# Substitutions in a minibinder against an (S)-ureidoglycine aminohydrolase cupin domain-containing protein

The target is an (S)-ureidoglycine aminohydrolase cupin domain-containing protein from Pseudomonadota.

Target sequence: MTDASVSDISGIVDFAVATPELTHSKPAPDRLLAGTPEQKTRNFFSDSTGQFFAGTWESTPGKWRVRYAESEFCHILRGQVHIEDERGNGRTFQTGDSFVVPAGFIGTWHVKVPTLKLYAIFEAASK

Starting minibinder: RRISGREAIREILAEARRFRREGQTLMERVRLPVAVREILAEAMPGASSAALSAGVQGVVEAVYDADAVRAFLERLLR

Structure prediction before any mutation:
Amino acid sequence: MTDASVSDISGIVDFAVATPELTHSKPAPDRLLAGTPEQKTRNFFSDSTGQFFAGTWESTPGKWRVRYAESEFCHILRGQVHIEDERGNGRTFQTGDSFVVPAGFIGTWHVKVPTLKLYAIFEAASK
Amino acid sequence: RRISGREAIREILAEARRFRREGQTLMERVRLPVAVREILAEAMPGASSAALSAGVQGVVEAVYDADAVRAFLERLLR
Repeated sequence: MTDASVSDISGIVDFAVATPELTHSKPAPDRLLAGTPEQKTRNFFSDSTGQFFAGTWESTPGKWRVRYAESEFCHILRGQVHIEDERGNGRTFQTGDSFVVPAGFIGTWHVKVPTLKLYAIFEAASK
Repeated sequence: RRISGREAIREILAEARRFRREGQTLMERVRLPVAVREILAEAMPGASSAALSAGVQGVVEAVYDADAVRAFLERLLR
């Protein structure tokens, strides 16, 4: 066995074999708009500055308001979500789709069917 | 570092308050458990991974109710 190091292969986080902590959650009551969504997050990687995280997230159906301070890359592994801005314009994303929600986005997420996604999130440091 | 149970409760309540105020996004849902786990590990340096995970989940489940978070932590860290 080699010691773990950021400079060798043992420092690479393989989602297929890693066992991150599983966290259960739900949207804040004051942001929930529909359904009783139950969310699970497996955060596989956190960088040393607390600005970059990557993992998987899943949710049962529901709709809630969101406000993004971070940019989020999403890849839908299975399921379907509809995302709308404050003007009511929206897009539906489903199994196989990739997209980025940019920092500053305000709107809603509507999980239409049980959905699982890969994520990578980044938030710039405050000055 | 090693901290007292009282200090850990104060720090975790601060993290939960930040989450309730700001953290409705995936970033804050990820950040809260990570921060809580670090604080609990410092307050319970001999705790197993399973014990730390249960502590984290208890905080996350109660996060929208500050009194519930405090009560849970007082039981955990007594």

All structures and effects on binding are computational judgements drawn from structure prediction, and none is measured.

## 1. Met27Arg

Met27Arg is predicted to be harmful relative to the starting design. Met27, in the binder's second helix, rests against target Phe53, Glu70, Ile121, Phe122 and Glu123. The mutant cannot be placed reliably, but a charged side chain probably suits this partly hydrophobic patch poorly, despite the nearby glutamates.

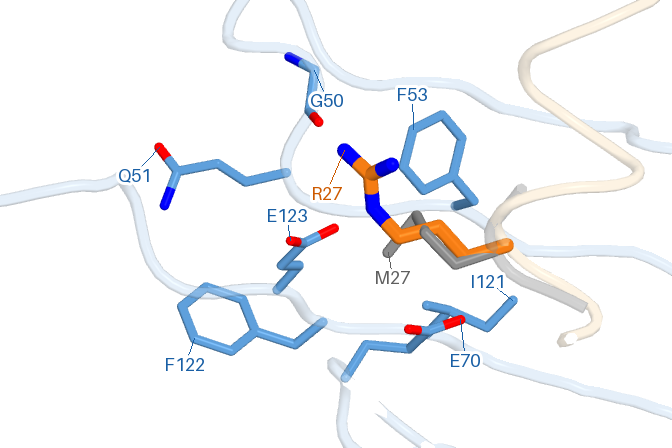
Met27Arg, with the old side chain in gray, the new in orange, and target residues including Phe53, Glu70 and Ile121 in blue. Here and below, any dashes link polar atoms that lie close in one sampled model; a bond that most other predictions lack is treated as absent in the text.

## 2. Pro33Thr

Pro33Thr ranks better and becomes the incumbent. Both side chains touch target Thr23, so the benefit may come from freeing helix 2 of a proline, which cannot donate a backbone hydrogen bond. Elsewhere, binder Gly23 gains a backbone hydrogen bond to target Arg31 and binder Arg29 meets target Ser25, while some contacts with target Glu70 and Ile121 lapse.

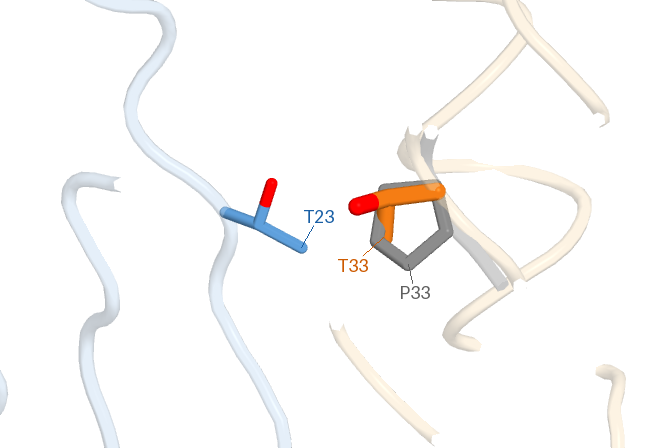
Pro33Thr beside target Thr23.

## 3. Arg31His/Val56Met

With Arg31His/Val56Met, the modelled interface deteriorates sharply. Binder Arg31, in helix 2, forms a salt bridge with target Glu123, hydrogen-bonds to the Gly50 backbone and lies against Phe53. The shorter, mostly neutral histidine only grazes Gly50 and Phe53. Met56 in helix 3 keeps valine's contact with target Glu21, making the lost arginine the likelier cause, though neither substitution is isolated.

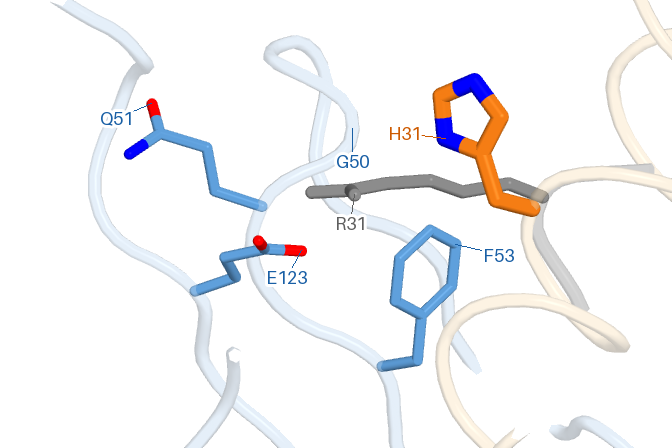
Arg31His with target Gly50, Phe53 and Glu123.

## 4. Gln57Tyr/Tyr64Gln

Gln57Tyr/Tyr64Gln ranks far worse. In the incumbent, Gln57 of helix 3 hydrogen-bonds to the backbone of target His24. Binder Tyr64, in a loop, lies along target Pro27, Ala28 and Pro29 and bonds to the backbone at Lys26 and Ala28. Either anchor may be disrupted, but the mutant's position is too uncertain to tell.

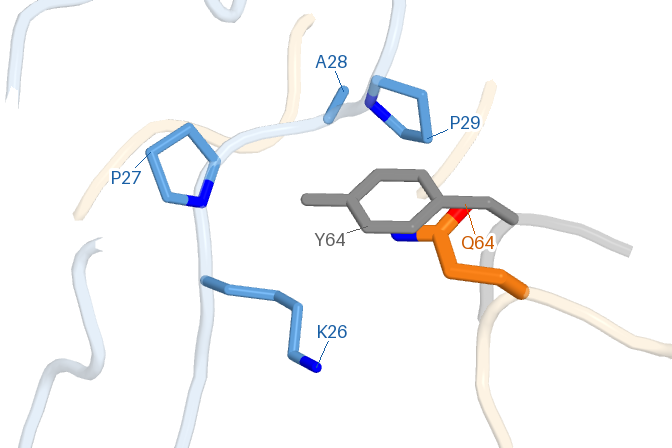
Tyr64Gln beside target Lys26 through Pro29.

## 5. Arg37Leu/Tyr64Trp

Arg37Leu/Tyr64Trp is predicted to bind much more weakly. Leucine cannot reproduce the salt bridge from binder Arg37, in helix 2, to target Glu21, and tryptophan replaces tyrosine's phenol with a bulkier ring lacking the hydroxyl. No dependable bound arrangement emerges to show which matters more.

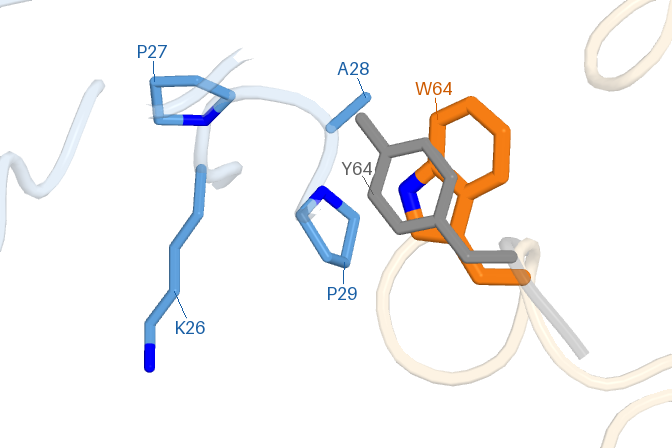
Tyr64Trp with target Lys26, Pro27, Ala28 and Pro29.

## 6. Met27Glu/Tyr64Asn

Met27Glu/Tyr64Asn is predicted to be very harmful. The complex is poorly defined, so any explanation rests on the incumbent's contacts. Glutamate would bring negative charge near target Glu70 and Glu123, while asparagine offers no ring to lay against target Pro27 and Pro29.

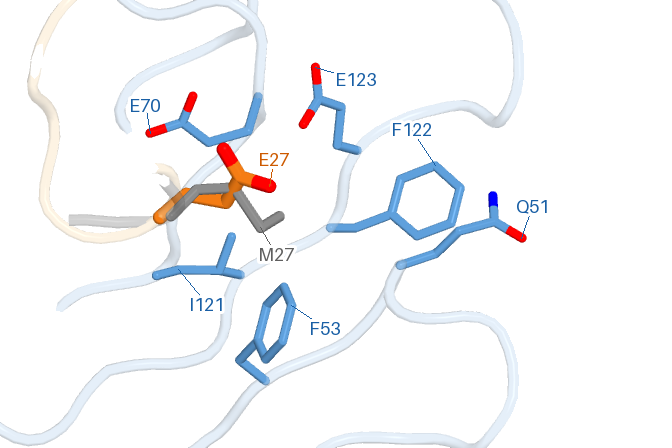
Met27Glu among target Phe53, Glu70, Ile121 and Glu123.

## 7. Arg31His/Val34Glu

Arg31His/Val34Glu ranks worse. Histidine sits against target Gly50 and Phe53 but makes neither arginine's backbone hydrogen bond nor its salt bridge to target Glu123. Further along helix 2, Glu34 hydrogen-bonds to target Ser46, which valine only skimmed. The new bond apparently does not offset the losses.

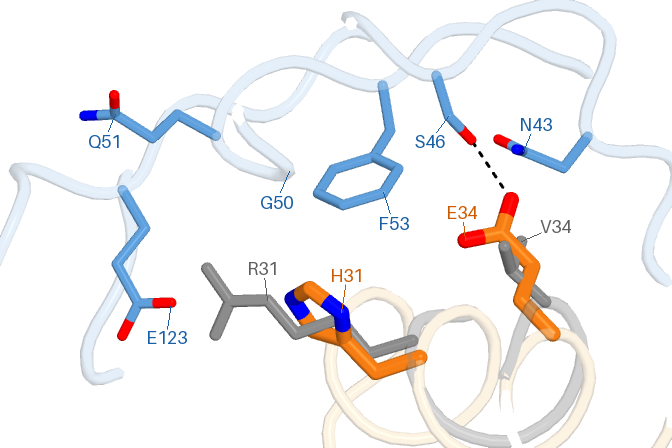
Arg31His/Val34Glu with target Ser46, Gly50, Phe53 and Glu123.

## 8. Glu22Ser/Gly23Asn

The modelled interface improves with Glu22Ser/Gly23Asn, and both loop substitutions join Thr33 in the incumbent. Where Glu22 hardly reached the target, Ser22 makes a backbone hydrogen bond to target Arg31. Asn23 keeps glycine's bond to that arginine and adds packing against target Arg67. Binder Leu26 also gains contact with target Thr41 and Ile121, suggesting that the pair seats this region more closely.

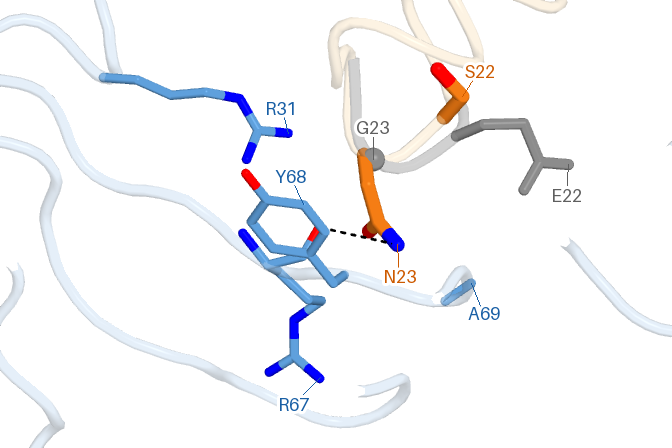
Glu22Ser/Gly23Asn near target Arg31 and Arg67.

## 9. Asn23Gly/Arg29Phe

Asn23Gly/Arg29Phe is predicted to bind more weakly. Restoring glycine gives up the packing against target Arg67. In helix 2, phenylalanine touches target Thr23, Ser25 and Thr41 but cannot supply Arg29's hydrogen bonds to target Ser25 and the Lys26 backbone. This polar surface may favor a hydrogen-bond donor, although the reversion could also account for the decline.

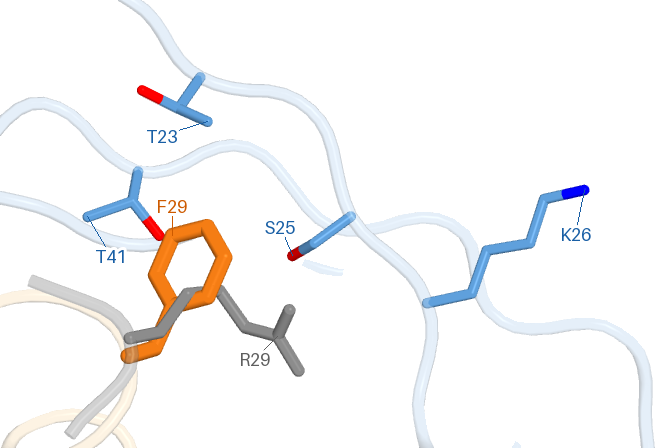
Arg29Phe with target Thr23, Ser25, Lys26 and Thr41.

## 10. Asn23Val/Val30Met

Asn23Val/Val30Met ranks far worse. Val23 preserves asparagine's contacts with target Arg31 and Arg67. Met30, in helix 2, keeps valine's contacts with target Asn43 and Phe53 and extends to Thr41, while binder Leu26 loses touch with target Thr41 and Trp57. The longer side chain may crowd its neighbor, but a contribution from Val23 cannot be excluded.

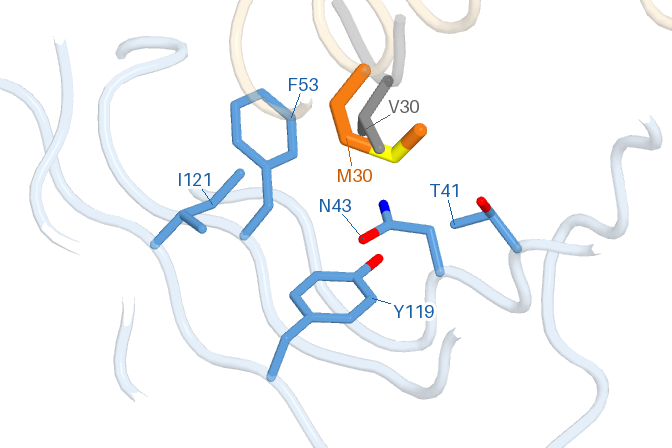
Val30Met among target Thr41, Asn43 and Phe53.

## 11. Ser53Lys/Tyr64Trp

Ser53Lys/Tyr64Trp is predicted to be harmful. Lys53 in helix 3 touches target Glu21, as serine does, without forming a salt bridge. Trp64 still covers target Ala28 and Pro29 but loses Pro27 and tyrosine's hydrogen bonds to the target backbone, which suggests that a larger ring does not replace the hydroxyl.

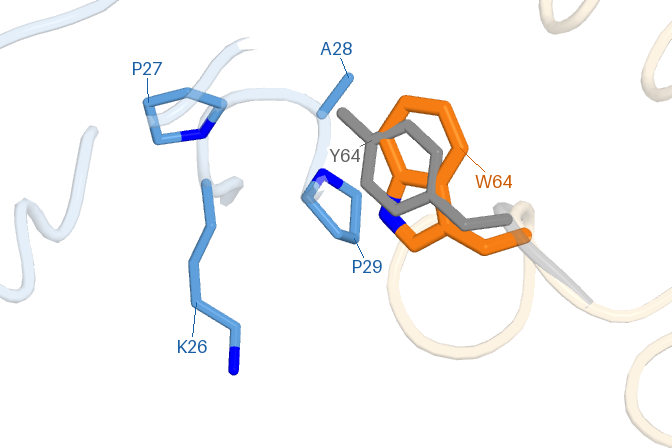
Tyr64Trp alongside target Lys26 through Pro29.

## 12. Arg31Ser/Val60Tyr

Much weaker binding is predicted for Arg31Ser/Val60Tyr, whose placement on the target is unresolved. Serine lacks the reach and charge to pair with target Glu123. In helix 3, tyrosine may be too large for the space where Val60 meets target Thr23.

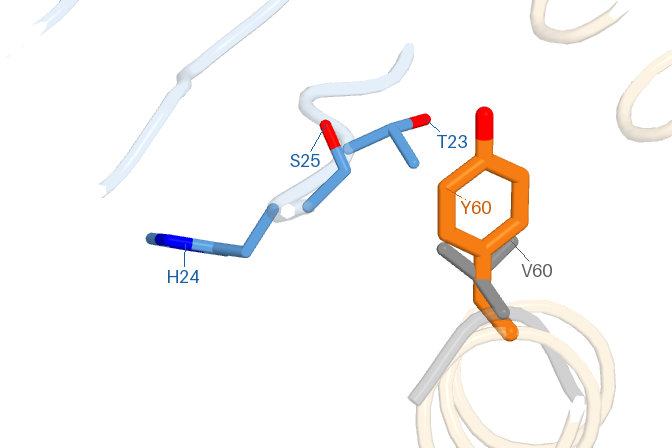
Val60Tyr beside target Thr23, His24 and Ser25.

## 13. Glu38Arg/Glu61Asp

Glu38Arg/Glu61Asp is predicted to bind more tightly, and both substitutions are carried forward. Position 38, in helix 2, has no persistent target contact with either side chain. In helix 3, Asp61 just brushes target His24, whereas Glu61 had no stable partner. The contacts do not explain this gain.

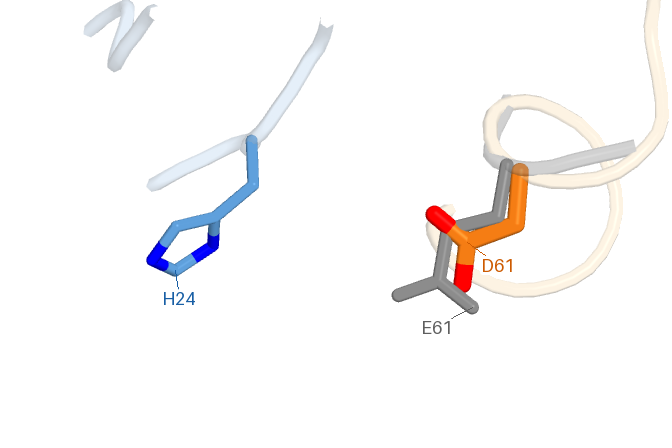
Glu61Asp near target His24.

## 14. Arg29Phe/Tyr64Phe

The modelled interface deteriorates with Arg29Phe/Tyr64Phe. Phe29 again lies against target Thr23, Ser25 and Thr41, and Phe64 retains contact with target Ala28 and Pro29. Neither can make its predecessor's hydrogen bonds to the target backbone around Lys26. Since packing survives, the missing bonds are a plausible cause.

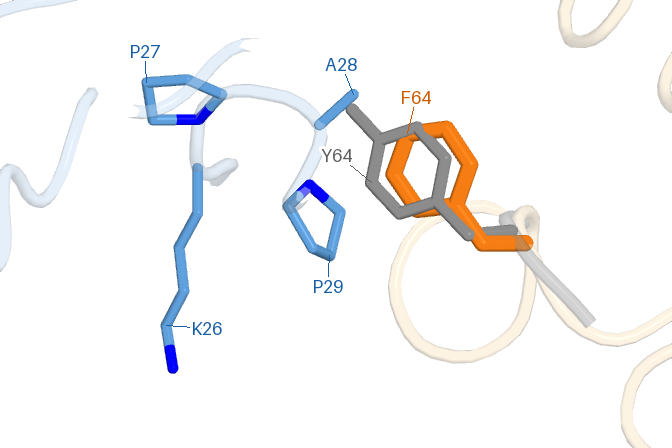
Tyr64Phe with target Lys26 through Pro29.

## 15. Gln57Val/Val60Leu

Gln57Val/Val60Leu is predicted to be strongly harmful. The short, nonpolar Val57 loses both glutamine's packing against target His24 and its hydrogen bond to that residue's backbone. Leu60 still touches target Thr23, so the contacts point toward position 57, without ruling out a cost from leucine's extra bulk.

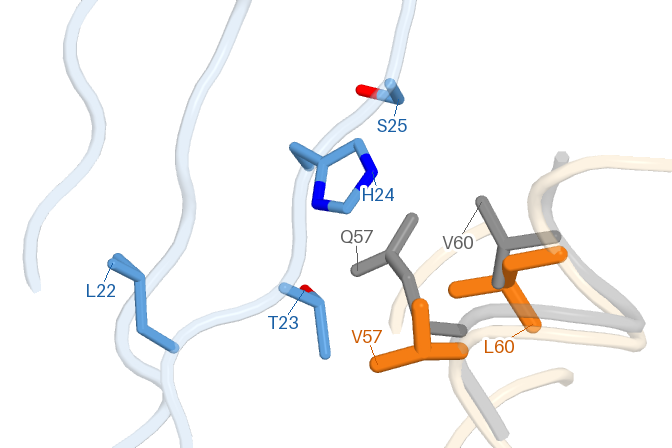
Gln57Val/Val60Leu beside target Thr23 and His24.

## 16. Arg31His/Thr33Asn

Arg31His/Thr33Asn ranks worse. Here histidine keeps the bond to the target's Gly50 backbone and the contact with Phe53, but the salt bridge to Glu123 is absent. Asn33 stays against target Thr23 and adds a hydrogen bond to it. Each His31 mutant lacks that salt bridge and ranks lower, suggesting that the charge pair matters, although histidine is never tested alone.

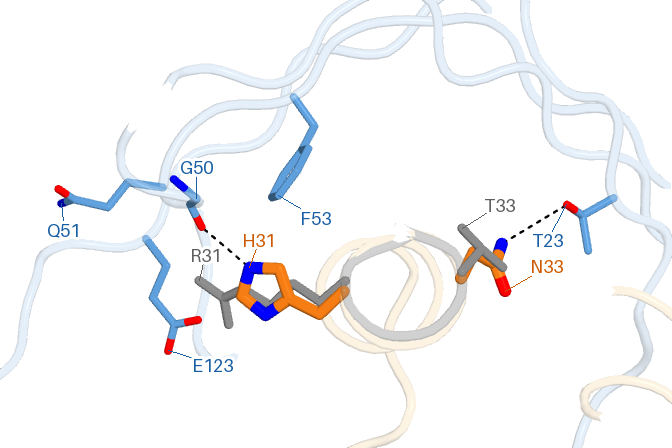
Arg31His/Thr33Asn with target Thr23, Gly50, Phe53 and Glu123.

## 17. Met27Ala/Arg29Leu

Met27Ala/Arg29Leu is predicted to bind more weakly. Alanine reaches target Glu70 and Ile121 but gives up methionine's contacts with Gln51, Phe53, Phe122 and Glu123. Leu29 makes only glancing contact with target Ser25 and Thr41 and loses arginine's bond to the Lys26 backbone. Lost packing and lost hydrogen bonding may both contribute.

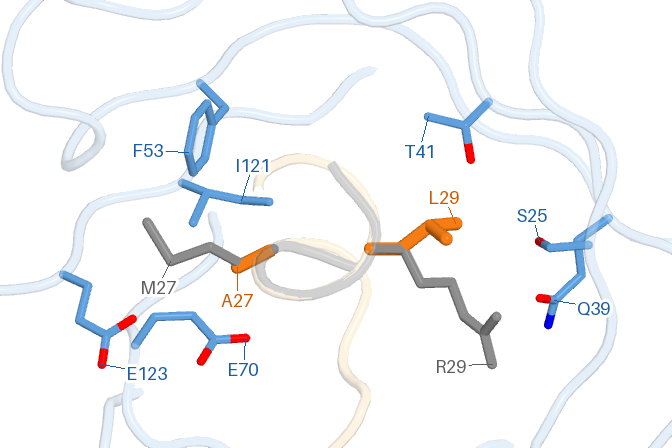
Met27Ala/Arg29Leu with target Ser25, Thr41, Phe53, Glu70 and Ile121.

## 18. Gln57His

Gln57His ranks far worse. Histidine remains against target His24 but no longer hydrogen-bonds to its backbone, and a new bond from binder Gln24 to target Arg31 does not compensate. This single substitution suggests that glutamine's flexible amide supplies a geometry the ring cannot match, consistent with the poor ranks of the Tyr57 and Val57 mutants.

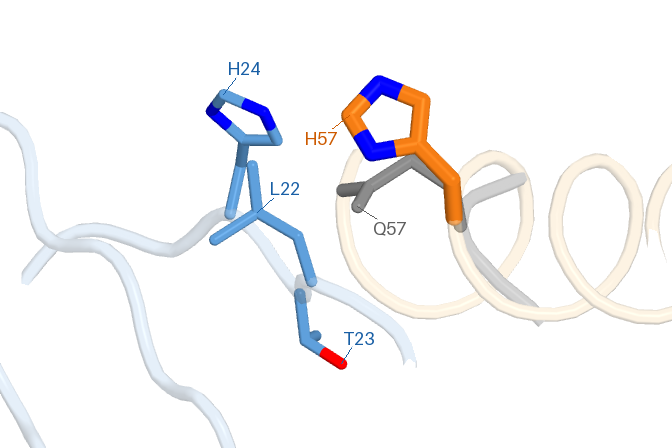
Gln57His beside target Leu22, Thr23 and His24.

## 19. Met27Phe/Val60Ala

Met27Phe/Val60Ala is predicted to be harmless, ranking about level with the incumbent, which is retained. Phenylalanine covers methionine's patch except for target Phe122, so another large hydrophobic residue appears acceptable. Ala60 only grazes target Thr23 and His24, and binder Arg31 loses its bond to the target's Gly50 backbone, with no evident net cost.

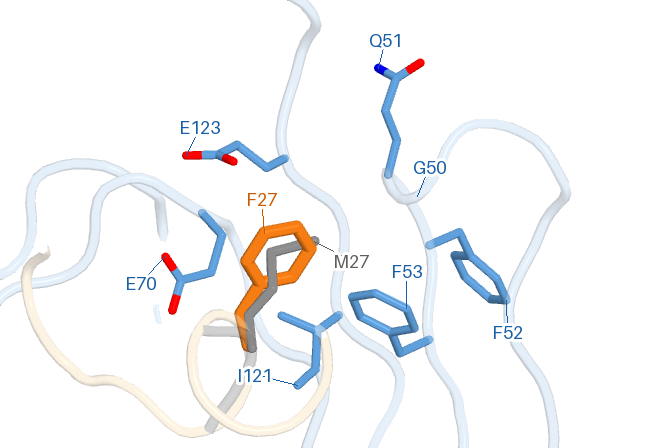
Met27Phe among target Gln51, Phe53, Glu70, Ile121 and Glu123.

## The best design and what the target favors

The best design carries Glu22Ser/Gly23Asn/Pro33Thr/Glu38Arg/Glu61Asp. It ranks far better than the starting design, and its interface is predicted with confidence.

Final sequence: RRISGREAIREILAEARRFRRSNQTLMERVRLTVAVRRILAEAMPGASSAALSAGVQGVVDAVYDADAVRAFLERLLR

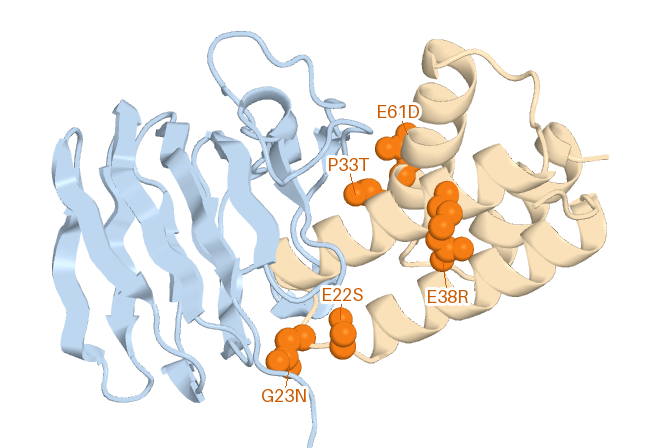
The final complex, with the target in pale blue, the binder in pale orange, and side chains that differ from the start as orange spheres.

In binder helix 2, the predictions favor a hydrophobic center. Leu26 lies against target Trp57 and Tyr119, a compact Val30 meets target Asn43 and Phe53, and methionine or perhaps phenylalanine at position 27 covers target Phe53 and Ile121.

Around this center, they favor side chains that hydrogen-bond to the target backbone. The clearest case is binder Gln57 with target His24. Paired substitutions also support binder Arg29 with target Lys26, and binder Tyr64 with target Lys26 and Ala28. Arginines at binder positions 31 and 37 complement target Glu123 and Glu21, respectively, with thinner evidence for position 37. Threonine is preferred to proline at binder position 33, and the Ser22/Asn23 loop suits target Arg31 and Arg67. The binder's Arg38/Asp61 pair is favored for reasons that remain unclear.

The predictions argue against charge at binder position 27 and against replacing Gln57. With less certainty, because these substitutions come in pairs, they also disfavor alanine at 27, hydrophobic residues at 29, methionine at 30, histidine or serine at 31, residues larger than valine at 60, and every tested replacement of Tyr64.